# Designing an antibody Fv against phenylacetic acid degradation b

The target is phenylacetic acid degradation b, from Bacillales: MTAAQHRKTFDIFARVKRGDQLAHIGTVEAENEELAKVYASYTYDEEDWVEMVVVDRSELVWVRKPKWLFA

The starting Fv, numbered sequentially along each chain: VH: QVQLVQSGAEVKKPGSSVKVSCKASGGTFSNALISWVRQAPGQGLEYLGEVIVKYGLANYNKKFKGRVTITADKSTSTAYMELSSLRSEDTAVYYCARRDRRRSSREPNPLYWGQGTMVTVSS VL: DVVMTQSPLSLPVTLGQPASISCRSSQSVYDSGRPYSANWFQQRPGQSPRRLIYKTSDRDSGVPDRFSGSGSGTDFTLKISRVEAEDVGVYYCMQHNQFPWTFGQGTKLEIK

All structures and binding outcomes here are predicted by a model rather than measured.

## CDR-L1 and the CDR3 loops

The binder with L:S37→F is predicted to match the starting design. (H: and L: mark the binder's heavy and light chains; unprefixed residues are the target's.) Neither side chain makes steady contact from this CDR-L1 position. The starting design remains the template, the best design so far, on which each mutant is built.

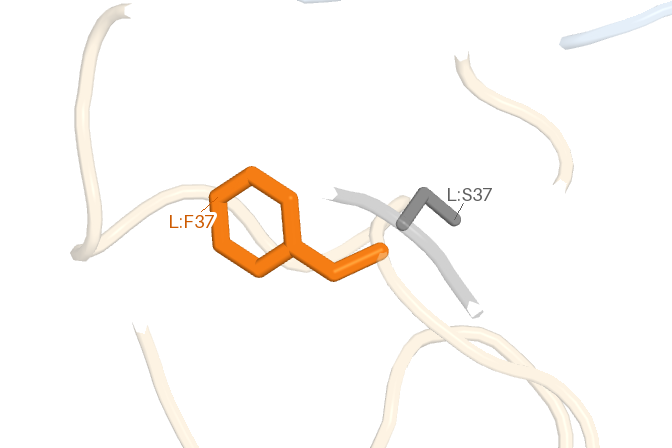
L:S37→F, with the old side chain gray and the new one orange; target residues, blue in close-ups, are too distant to appear. Each close-up shows one of several predicted models, with close polar atoms joined by dashes; the description keeps to bonds found in a majority of the models.

H:R103→H seems to leave predicted affinity intact. This CDR-H3 arginine only grazes D48, so there is probably little to lose when histidine finds no lasting partner. The template is unchanged.

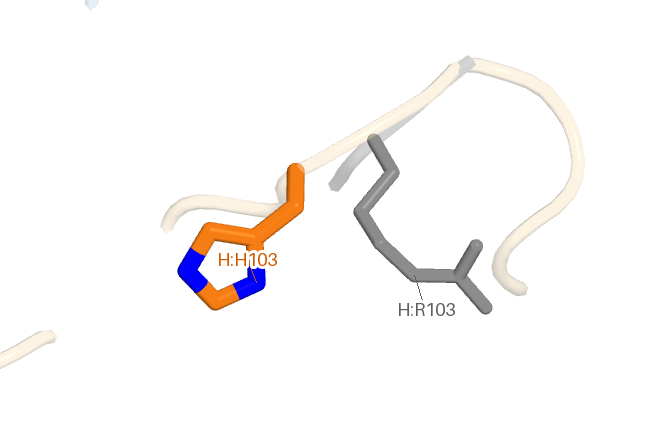
H:R103→H, with no target residue near enough to draw.

Relative to the template, L:Y30→P/L:S37→F/L:F99→P is predicted to bind better. L:Y30 lies against D11, F13, H24 and W62, whereas proline meets W68. L:F37 now rests on E46 and W49, and L:P99 contacts T27 where phenylalanine contacts E29. Since L:S37→F is neutral alone, the prolines may reposition the loops and bring its ring within reach, though no single substitution can be credited. All three enter the template.

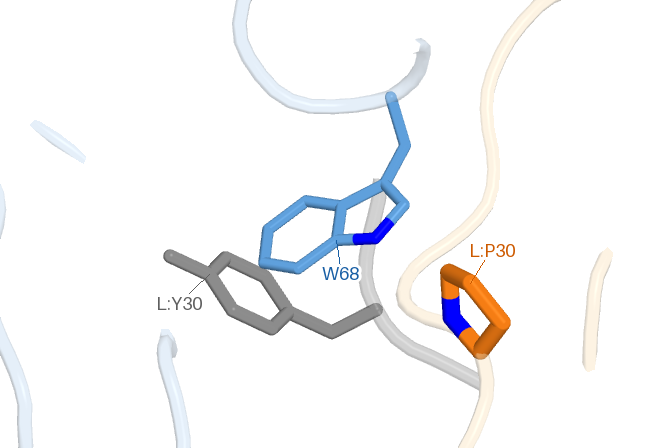
L:Y30→P beside W68, with the old binder overlaid on the new pose.

## Around Y39 and W49

H:E50→Q/H:N59→H renders the binder neither more nor less potent in predicted binding. Both original CDR-H2 residues make only glancing contact, as does the new glutamine. Histidine packs against Y39 and hydrogen-bonds to it, but the H:A58 backbone loses its own bond to Y39. Gains and losses may cancel, and the pair is not kept.

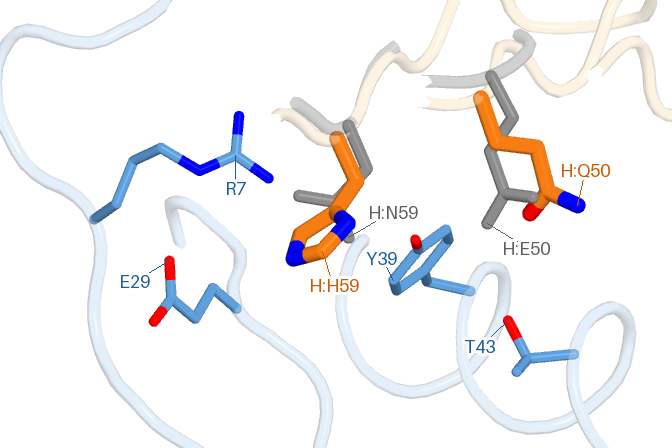
H:E50→Q/H:N59→H among R7, E29, Y39 and T43.

The L:R34→Y substitution boosts computed affinity for the target. Arginine merely brushes W49, while tyrosine settles against both W49 and A23. An aromatic ring in CDR-L1 plausibly covers these nonpolar surfaces better than a flexible, charged side chain. This mutant becomes the template.

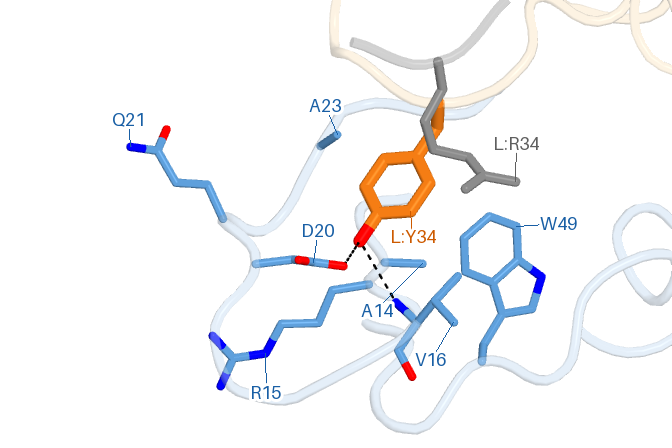
L:R34→Y with nearby residues including V16, D20, A23 and W49.

## The target helix and the T27 strand

The binder with H:L33→Q/H:L57→Y/H:R99→Y is expected to match the template. H:Q33 keeps the contact with Y42, and H:Y57 keeps L35 and Y39 but loses V38. H:Y99 gives up arginine's salt bridge to D45 and its hydrogen bonds to the Y42 and T43 backbone. New packing by H:R102 and H:N109 on D45 may compensate. None is carried forward.

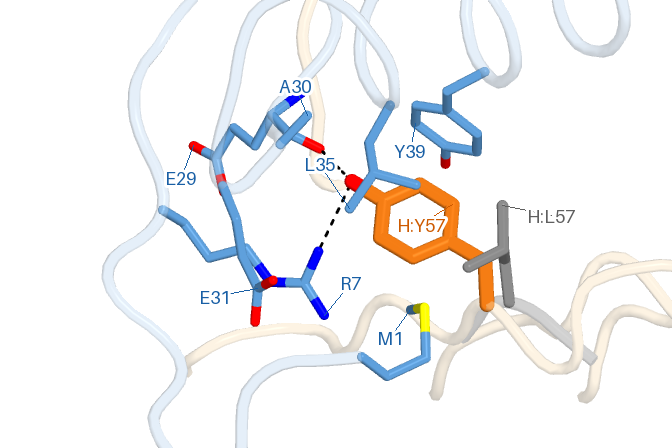
H:L57→Y with nearby residues including R7, E29, L35 and Y39.

H:Y55→P/L:P99→D seems to diminish predicted affinity sharply. In the template, H:Y55 covers V38 and Y42 on the helix, and L:P99 lies along T27, V28 and E29. The mutant cannot be placed reliably, so its contacts are unknown. Proline removes an aromatic surface and may distort CDR-H2, while aspartate could repel E29. The template stands.

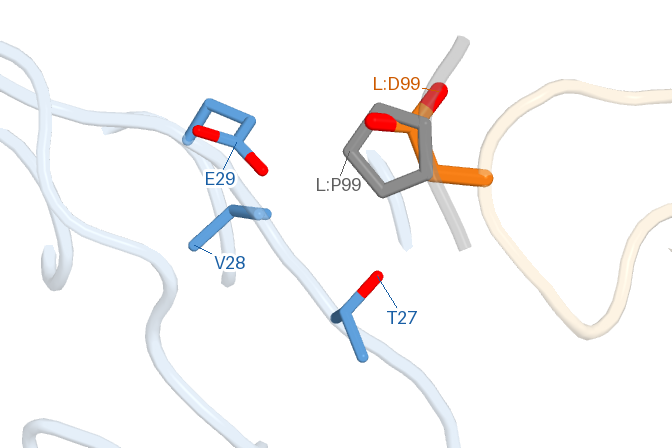
L:P99→D beside T27, V28 and E29.

## The acidic loop, D45 to D48

Relative to the template, H:S105→P/H:N109→V probably binds better, according to the model. In CDR-H3, proline forfeits serine's hydrogen bonds to D48, while valine packs against E46, which asparagine scarcely reaches. H:R102 also replaces H:R99 in a salt bridge with D45. Closer packing or a stiffer loop may outweigh the lost bonds. Both substitutions join the template.

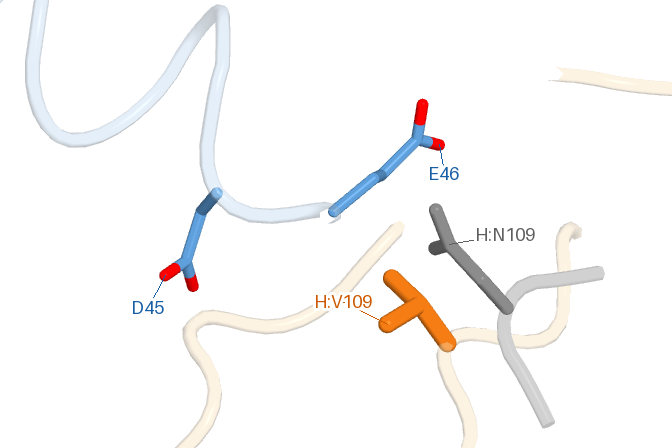
H:N109→V beside D45 and E46.

H:A58→G/H:R101→Y/H:P105→Y renders the binder less potent in modelled binding. Glycine preserves the backbone bonds to R7 and Y39, and H:Y105 adds packing on D48. H:Y101 hydrogen-bonds to S41 and lies against S41, Y42 and D45, but cannot form arginine's salt bridge with D45. The lost charge or greater loop flexibility may cost more than the extra packing returns. The mutant is dropped.

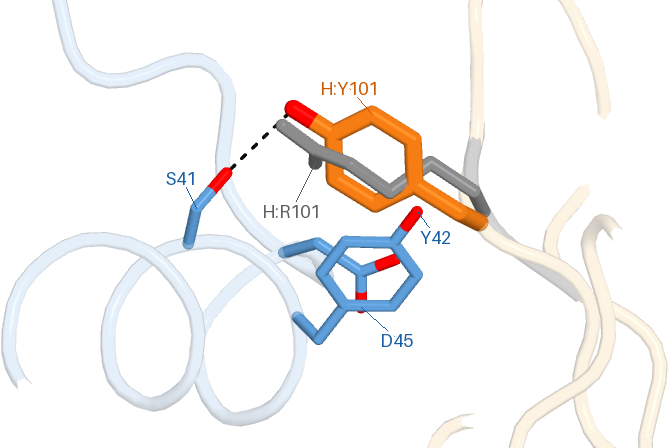
H:R101→Y beside S41, Y42 and D45.

The L:H96→K/L:Q98→E pair boosts predicted affinity for the target. In CDR-L3, lysine retains histidine's contacts with T43 and Y44, adding a hydrogen bond to the T43 backbone and a salt bridge to E46. Where glutamine simply rests on T27, glutamate hydrogen-bonds to it and pairs with R57. Each new charge meets an opposite one, which likely explains their joint benefit. Both are carried forward.

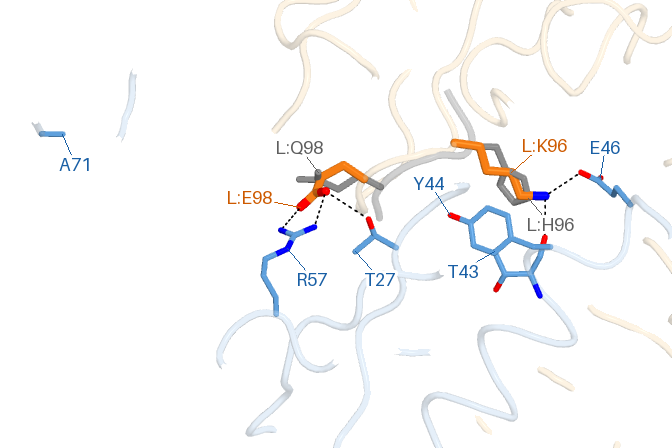
L:H96→K/L:Q98→E with residues including T27, T43, Y44, E46 and R57.

The binder with H:R106→N matches the template in computed binding. Either residue bonds to D48 through its own backbone, which suggests that the side chain matters little here. The template keeps arginine.

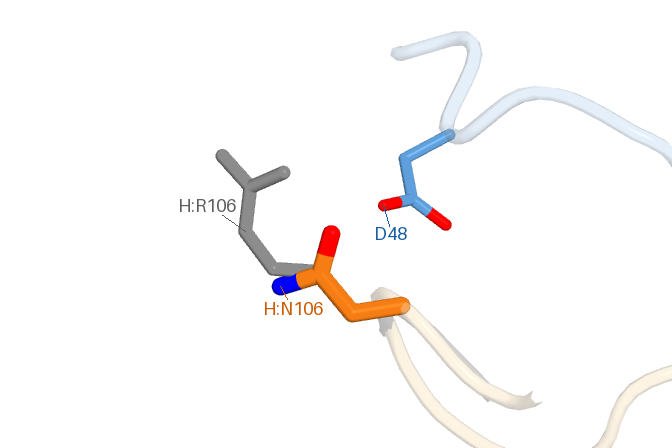
H:R106→N beside D48.

## Around Y42, E46 and T27

H:Y55→F/L:K96→V seems to diminish modelled affinity greatly. Phenylalanine still covers V38 and Y42. Valine, however, keeps only the backbone bond to Y44, losing lysine's hold on T43 and E46, and the salt bridge from H:R102 to D45 also disappears. The contacts point to the missing lysine, although the pair does not isolate it. Neither substitution is kept.

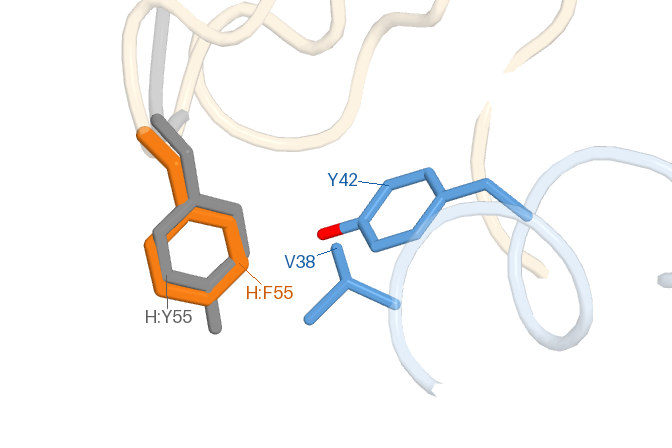
H:Y55→F beside V38 and Y42.

Relative to the template, H:L33→V/L:Y36→F is expected to bind far worse. Valine, like leucine, touches Y42. L:Y36 nestles against Y44, E46 and W49 and hydrogen-bonds to both the backbone and side chain of E46, whereas phenylalanine makes no stable contact. The hydroxyl probably anchors the ring in this partly polar site, though the valine may share the blame. The template is retained.

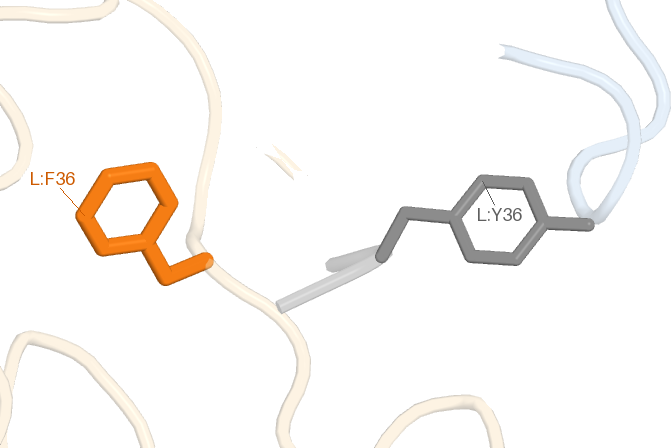
L:Y36→F, with the old binder overlaid on the new pose and no target residue near enough to draw.

L:E98→Q/L:P99→F is predicted to render the binder less potent at binding the target. Both positions revert to their starting residues. Glutamine loses the bond to T27 and the salt bridge to R57, and phenylalanine only skims T27, where proline sits against T27 and E29. This fits a preference for an acidic residue beside a compact, rigid one. The reversion is discarded.

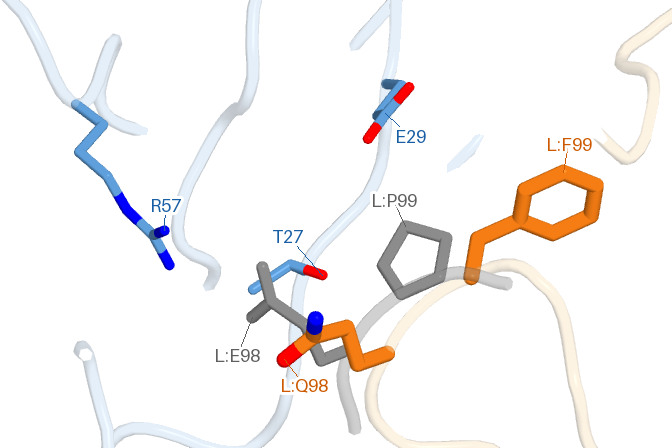
L:E98→Q/L:P99→F beside T27, E29 and R57.

The H:I52→E/L:Y36→L pair severely compromises predicted affinity for the target. No dependable pose emerges, so we can reason only from the template. There, H:I52 sits against V38, Y39 and Y42, a hydrophobic patch where burying a charge should be costly. Leucine also lacks the hydroxyl that L:Y36 offers E46. Either change could be responsible, and neither is kept.

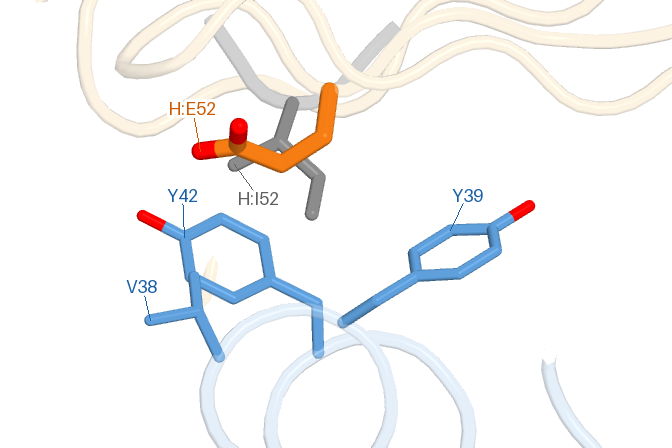
H:I52→E beside V38, Y39 and Y42.

## The whole interface

The best design carries H:S105→P/H:N109→V and L:Y30→P/L:R34→Y/L:S37→F/L:H96→K/L:Q98→E/L:F99→P. It is predicted to bind far better than the starting Fv, with moderate confidence in the modelled interface.

Its sequence: VH: QVQLVQSGAEVKKPGSSVKVSCKASGGTFSNALISWVRQAPGQGLEYLGEVIVKYGLANYNKKFKGRVTITADKSTSTAYMELSSLRSEDTAVYYCARRDRRRSPREPVPLYWGQGTMVTVSS VL: DVVMTQSPLSLPVTLGQPASISCRSSQSVPDSGYPYFANWFQQRPGQSPRRLIYKTSDRDSGVPDRFSGSGSGTDFTLKISRVEAEDVGVYYCMQKNEPPWTFGQGTKLEIK

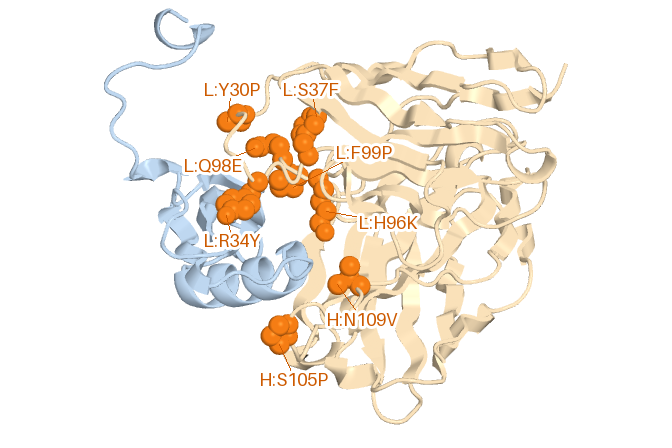
The final complex, with the target pale blue, the binder pale orange and side chains that differ from the start as orange spheres.

At the acidic loop, the predictions favor positive charges and hydrogen-bond donors: L:K96 and L:Y36 at E46, and H:R101 and H:R102 at D45. Placement appears to matter more than net charge, since H:R103 and H:R106 can each be replaced without apparent cost. Nearby, H:P105 and H:V109 are favored as a pair.

On the helix face formed by V38, Y39 and Y42, they favor hydrophobic or aromatic side chains such as H:I52 and H:Y55. The surface around W49 suits the aromatic L:Y34. Beside T27, they favor the acidic L:E98, which reaches R57, together with the compact L:P99.

The changes to avoid are inferred from combined substitutions, so each is tentative. The predictions disfavor removing the L:Y36 hydroxyl or the L:K96 charge, replacing H:Y55 with proline, and putting an acidic side chain against the helix's hydrophobic face or next to E29.